The target is an HPt domain-containing protein from Bacteroidota, and the sequence used may cover just one domain. Its binding site is mostly helical, with a nonpolar surface formed by Y8, L12, F19, L23, V26 and I63, alongside polar residues such as E11, K22, E30, K58, H59, K60 and Y70.

Target sequence: MEQPNLNYIKELSGGDAGFEKKLIGVVQTELPQEIAEYEGNMNDSAFAKAAENVHKIKHKLGIVGLEKGYELAIAYEDELKEGKSTLKEEFDSILTAVIHFIKDL

The starting design is an 88-residue minibinder: NHPQLKQLVKVSLSAVEAGDKRPKPDVLLYLIGYVFRVDLAQAGELSSIDRKLEKIIDDQVEKYEREGTISDKEFIAFAKKLLKVLNQ

Computed backbone of the complex, before any changes:
């Protein structure tokens, strides 16, 4: 099963610890707020706004090496724009895994 | 004077040119924009090079957000344009 990881960030940073920290920082600083907004919009059934949140979250999934999670987020964003939420449980489980991962960094 | 941005653009260009599909061009565009904004926040005043970089990055981000996608070909052209400015 696919798991979040720093392999791509390490490749982009070329092993420079300062640059690696900067790239990790984008996920640590932005993802928690984006998830909170997403959860609030889903609780309100505001699916168009939730799709905007998912659009931003998918970039963070890509940064932490979740290739299947990134593809799922594309499909989920599209279905939310159409008022469907069939991928919600799978997407939320990915978010739980990523939040756990960035807390251990 | 953007050594981390320059490295990110170079590695990203090489990966996309090689057909590496791990992170998609839109993820790479987002990272480039993020690193540039962090650099500017630390610098204070914008140089003429900073203004050129800003225009290239903002134009590509605006196009991506309008169209929802960025192809490999578009990303390659964008990255090469950035490197020309970064190498001045």
């Amino acid at each position: 099963m696919e798991q979040p990881n720093l392999n791509y960030i390490k490749e982009l940073s070329g092993g420079d610890a300062g640059f690696e920290k900067k790239l990790i920082g984008v996920v640590q600083t932005e993802l928690p707020q984006e998830i909170a907004e997403y959860e609030g919009n889903m609780n309100d059934s505001a699916f168009a706004k939730a799709a905007e949140n998912v659009h931003k979250i998918k970039h963070k999934l890509g940064i932490v090496g979740l290739e299947k999670g990134y593809e799922l987020a594309i499909a989920y964003e599209d279905e939310l724009k159409e008022g469907k939420s069939t991928l919600k449980e799978e997407f939320d489980s990915i978010l739980t895994a990523v939040i756990h991962f960035i807390k251990d960094l | 004077n953007h050594p981390q941005l320059k490295q990110l653009v170079k590695v990203s260009l090489s990966a996309v040119e090689a057909g590496d599909k791990r992170p998609k061009p839109d993820v790479l565009l987002y990272l480039i924009g993020y690193v540039f904004r962090v650099d500017l926040a630390q610098a204070g005043e914008l140089s003429s090079i900073d203004r050129k970089l800003e225009k290239i990055i903002d134009d590509q981000v605006e196009k991506y957000e309008r169209e929802g996608t960025i192809s490999d070909k578009e990303f390659i052209a964008f990255a090469k344009k950035l490197l020309k400015v970064l190498n001045q």

All structures and binding effects are predicted by computation, with no experimental measurement behind them. Each candidate is made from, and compared with, the best design so far, called the baseline.

The first candidate combines V27->N and Y34->F in binder helix 2, where V27 rests against target G62, I63 and Y70, and Y34 against target V26. The result is a large predicted loss. The phenylalanine reaches target V26, E30 and K60, but the asparagine only grazes its neighbours, suggesting that lost nonpolar packing contributes.

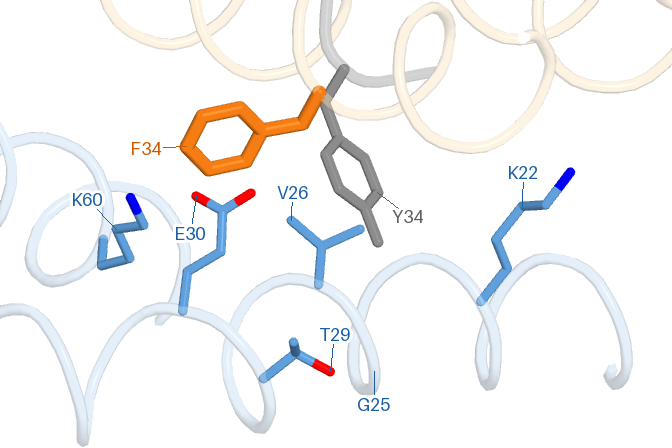
Y34->F near target V26, E30 and K60, with the old side chain gray, the new one orange and target residues blue. Each close-up shows one of several predicted models, with close polar atoms joined by dashes; the text follows the consensus of the predictions, so the two can differ.

In helix 1, Q4->F replaces a glutamine that lies against target F19 and hydrogen-bonds to target K22. Predicted affinity is about the same. The ring touches both residues, perhaps offsetting the lost hydrogen bond, and is not adopted.

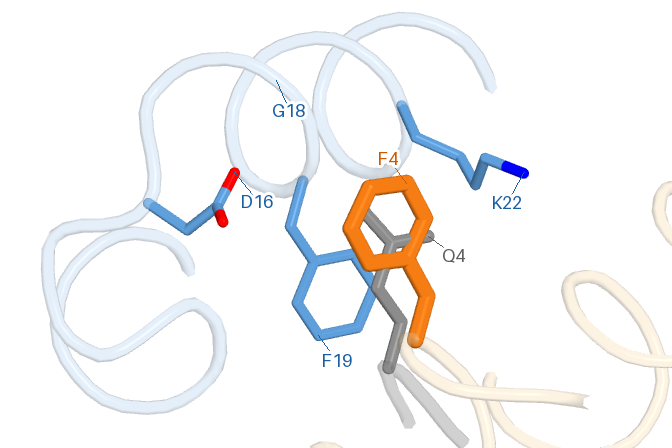
Q4->F beside target D16, G18, F19 and K22.

Q7->V and L8->Y alter a glutamine that only brushes the target and a leucine seated on target L12 and F19. Together they are predicted to impair binding. The valine makes little contact, while the tyrosine meets target L12, S13 and L23 but leaves F19, possibly because its ring fits the leucine's space poorly.

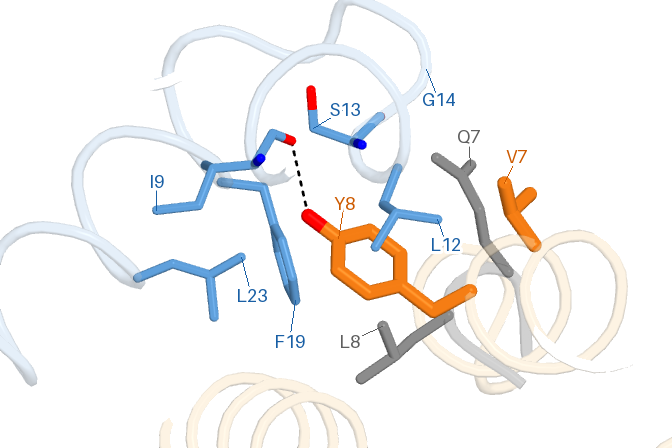
L8->Y and Q7->V near target L12, S13, F19 and L23.

R66->K changes a helix 3 residue with no persistent target contact. Predicted binding is essentially unchanged. The lysine also stays clear of the target and preserves the positive charge.

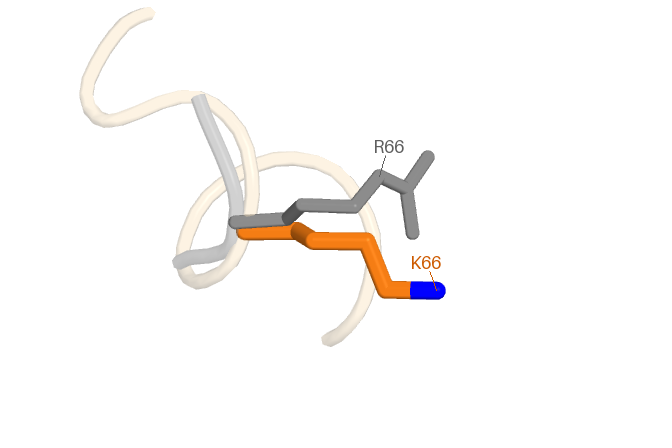
R66->K, with no target residue close enough to draw.

The next candidate pairs Y30->F with Y34->I. Binder Y30 contacts target V26, H59, K60 and I63 and hydrogen-bonds to E30 and K60, while binder Y34 touches target V26. Predicted affinity is lower. The isoleucine retains its contact, but the phenylalanine keeps only target H59. The missing hydroxyl may have anchored the ring, though the mutations' effects cannot be separated.

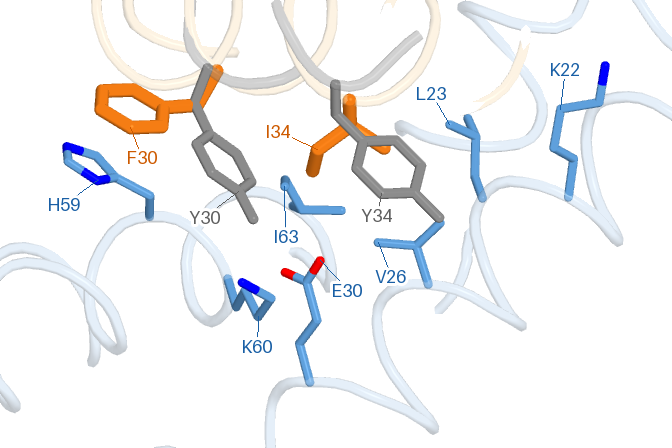
Y30->F and Y34->I near target V26, E30, H59 and K60.

P23->F lies in the loop before helix 2, where the proline touches target Y8. It gives a predicted gain and becomes the baseline. The phenylalanine spans target Y8, E11 and L12, probably burying surface that proline cannot reach. Binder D26 also gains a salt bridge to target K58, and binder K24 switches its bridge from target E71 to E67.

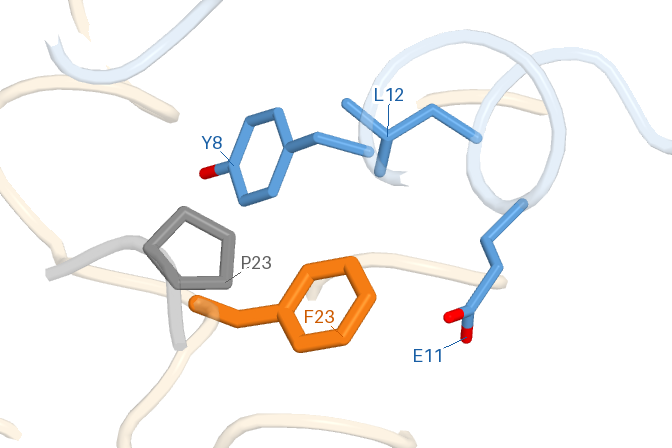
P23->F beside target Y8, E11 and L12.

F23->E and L31->K replace that phenylalanine, on target Y8, E11 and L12, and a helix 2 leucine that touches target I63. Predicted affinity is far lower. No reliable bound arrangement emerges, so the new contacts are unknown. A plausible cause is the cost of stripping water from charged groups against a largely nonpolar surface.

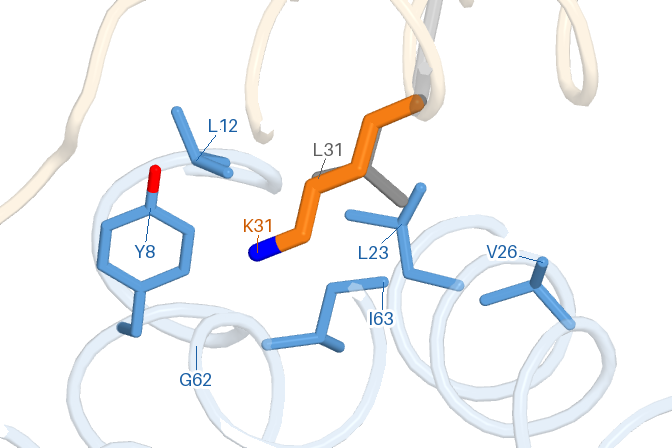
L31->K, overlaid on the baseline pose, near target Y8, L12, L23, V26 and I63.

L28->F and Y64->W enlarge a leucine touching target L12 and a helix 3 tyrosine that contacts target H55 and hydrogen-bonds to H59. The pair brings a predicted loss. The phenylalanine adds target Y8, but binder F23 loses target L12, and the tryptophan keeps only packing against target H59. Crowding near the loop or the lost hydrogen bond could be responsible.

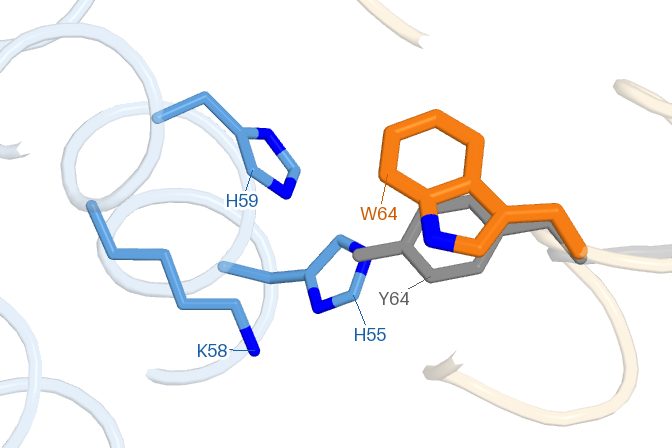
Y64->W beside target H55, K58 and H59.

L8->M exchanges the leucine on target L12 and F19 for a more flexible side chain. The predicted effect is neutral. Methionine covers the same residues, consistent with a position that accepts nonpolar chains of similar size.

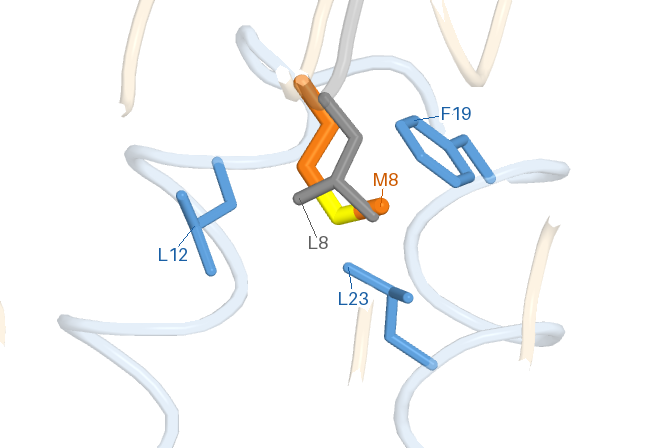
L8->M near target L12, F19 and L23.

Q4->E and Q7->H change glutamines that both touch target F19 in this baseline, with binder Q4 also hydrogen-bonding to target K22. Predicted affinity hardly moves. The glutamate forms a salt bridge with target K22, and the histidine bonds to the backbone of target L12. Such polar pairings may gain little over contact with water, and binder K24 loses its bridge to target E67.

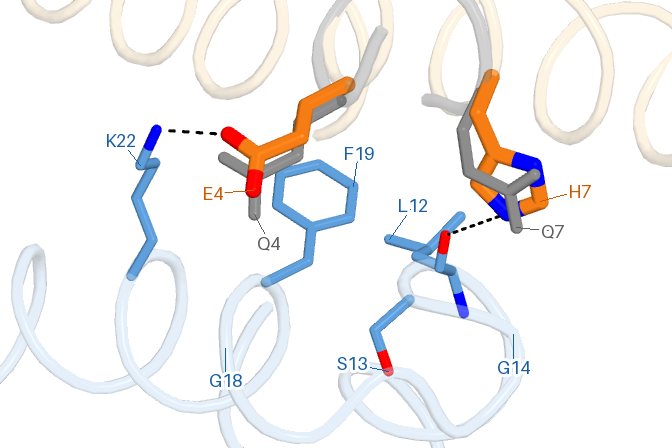
Q4->E and Q7->H near target L12, F19 and K22.

Q4->Y and F23->Y place tyrosines where the glutamine meets target F19 and K22 and the phenylalanine meets target Y8, E11 and L12. This is predicted to impair binding. Binder Y4 hydrogen-bonds to target D16 and the F19 backbone, and binder Y23 to target E11, while binder V35 loses target F19. These mostly added contacts do not readily explain the loss.

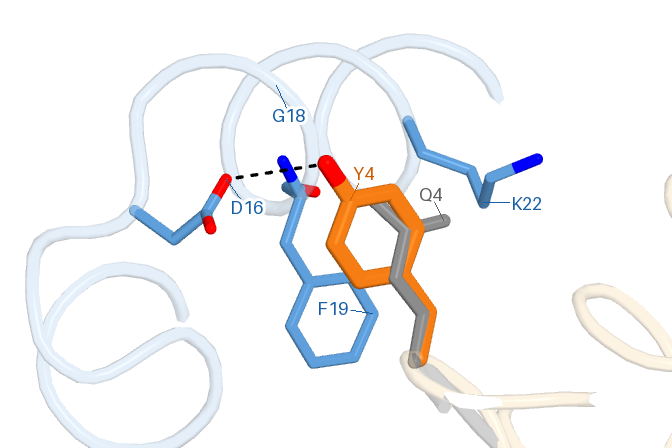
Q4->Y beside target D16, G18, F19 and K22.

V27->I extends the valine now on target Y8, G62 and Y70, while Y30->E replaces the tyrosine bonded to target E30 and K60. Predicted binding stays level. The isoleucine adds target H59 and I63, and the glutamate forms salt bridges with target K56 and K60 but sits near the like charge of target E30. Added packing and attraction may balance repulsion and the missing ring.

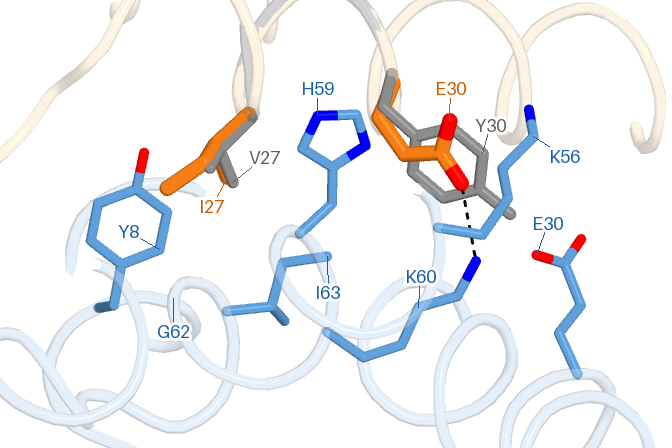
Y30->E and V27->I near target E30, K56, H59, K60 and I63.

R22->I and D39->E alter binder residues that form salt bridges with target E11 and K22, respectively. A predicted loss follows. The isoleucine touches target Y8 instead, and the glutamate scarcely engages target K22 despite keeping its charge. Losing these bridges is the likely cost, though the share of each is unknown.

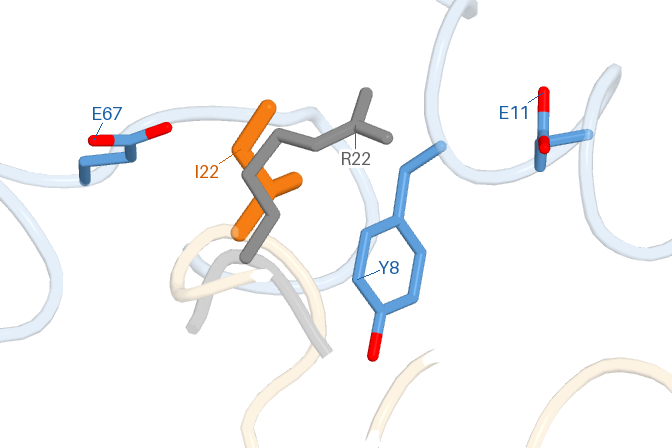
R22->I near target Y8, E11 and E67.

Q4->H and A15->K change the glutamine on target F19 and K22 and a helix 1 alanine with no lasting target contact. The pair is predicted to improve binding and joins F23 in the baseline. The histidine preserves the packing on target F19 and the hydrogen bond to K22, while the lysine adds a salt bridge to target E11. That bridge is a plausible source of the gain, but neither mutation is tested alone.

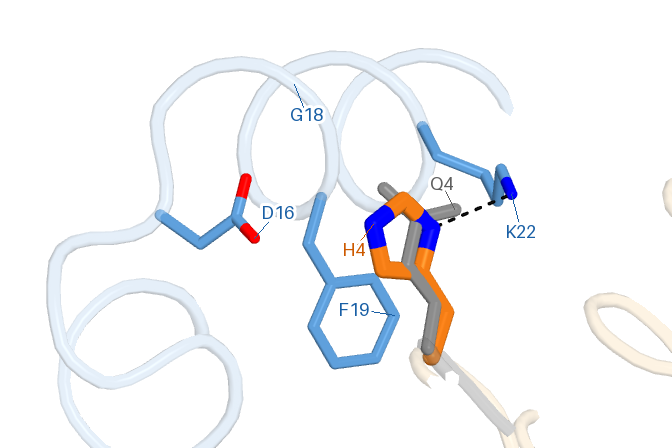
Q4->H beside target D16, G18, F19 and K22.

D39->Y removes the aspartate paired with target K22. There is no appreciable change in predicted affinity. The tyrosine finds no stable partner, but binder R37 gains a salt bridge to target E30, so the original bridge may be either dispensable or compensated.

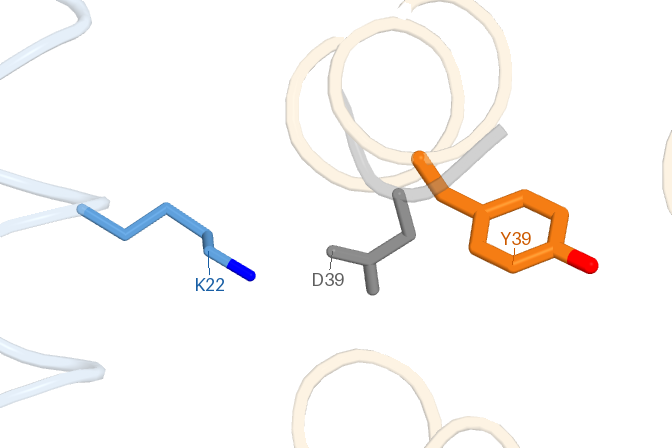
D39->Y near target K22.

H4->R and F23->Y replace the histidine on target F19 and K22 and the phenylalanine on target Y8, E11 and L12. Predicted affinity falls. The arginine pairs with target D16 but approaches the positive K22, and the tyrosine again hydrogen-bonds to target E11. Repulsion may contribute, as may the hydroxyl, since both candidates containing F23->Y show predicted losses.

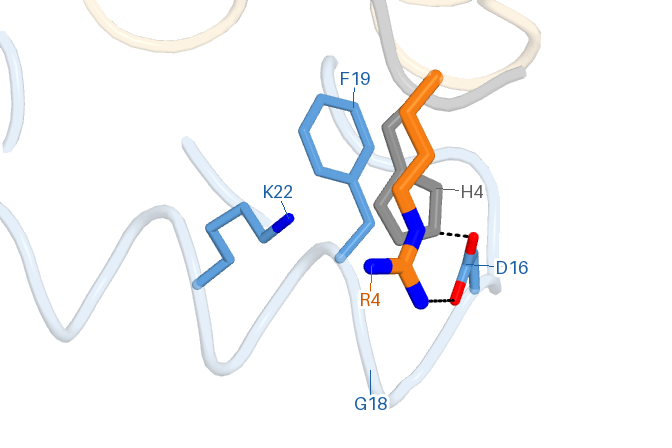
H4->R beside target D16, G18, F19 and K22.

L31->F, on its own, enlarges the leucine touching target I63. The predicted loss is large. The ring contacts target Y8, I9, L12, L23, V26 and I63, while binder Q7 loses a hydrogen bond to target L12 and binder D26 its bridge to target K58. The extra bulk may keep the rest of the binder from seating properly.

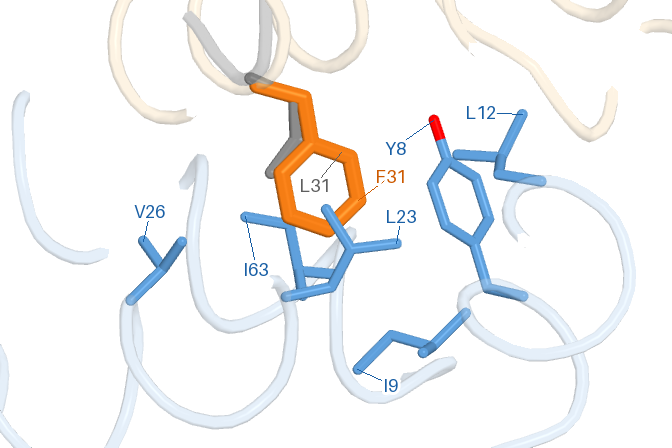
L31->F among target Y8, I9, L12, L23, V26 and I63.

K24->L and D26->E alter residues lying against target Y70; the aspartate also hydrogen-bonds to it and pairs with target K58. The candidate has lower predicted affinity. Both replacements keep their contacts with target Y70, but the salt bridge disappears, suggesting that the longer glutamate positions its charge less well.

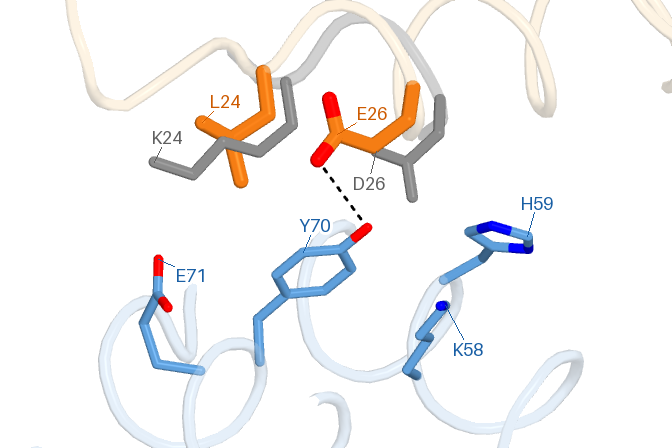
D26->E and K24->L near target K58, H59, Y70 and E71.

L31->M substitutes an unbranched chain for the leucine on target I63. It is predicted to impair binding. Methionine reaches target Y8, L12 and L23 as well as I63, while binder V27 loses target H59. As with phenylalanine, shape appears to matter more here than wider contact.

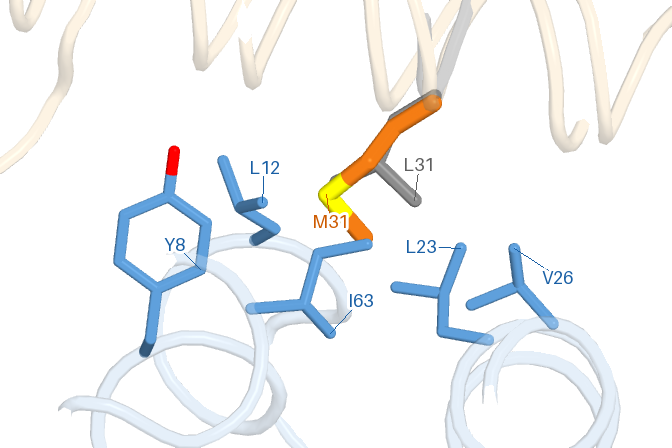
L31->M among target Y8, L12, L23, V26 and I63.

The best design overall carries Q4->H, A15->K and P23->F, with a confidently modelled interface and a large predicted gain over the start.

Final sequence: NHPHLKQLVKVSLSKVEAGDKRFKPDVLLYLIGYVFRVDLAQAGELSSIDRKLEKIIDDQVEKYEREGTISDKEFIAFAKKLLKVLNQ

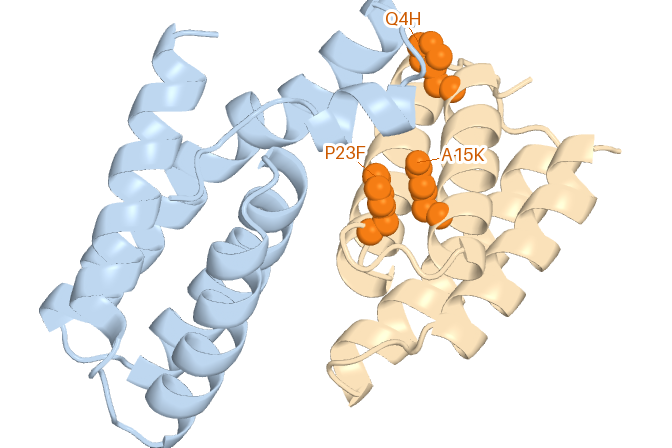
The final complex, with the target pale blue, the binder pale orange and side chains that differ from the start as orange spheres.

Against this target, the predictions favor a closely fitted nonpolar centre. Binder position 23 does best with phenylalanine over target Y8, E11 and L12, the only gain traced to a single mutation. Position 31 prefers leucine against target I63, position 27 accommodates valine or isoleucine, and position 8 takes leucine or methionine.

Around that centre, the predictions favor well-placed polar partners: binder K15 and R22 for target E11, binder H4 for target F19 and K22, binder D26 for target K58 and Y70, and binder Y64 for target H55 and H59. Binder position 30 appears to need a group that can bond to target K60. These preferences are less certain because they rest on paired mutations.

The clearest changes to avoid are phenylalanine and methionine at binder position 31. Predicted losses also accompany charges at positions 23 and 31, asparagine at 27, tyrosine at 8 or 23, and larger side chains at 28 and 64. Added contacts alone do not ensure higher predicted affinity, particularly when they come at the expense of existing ones.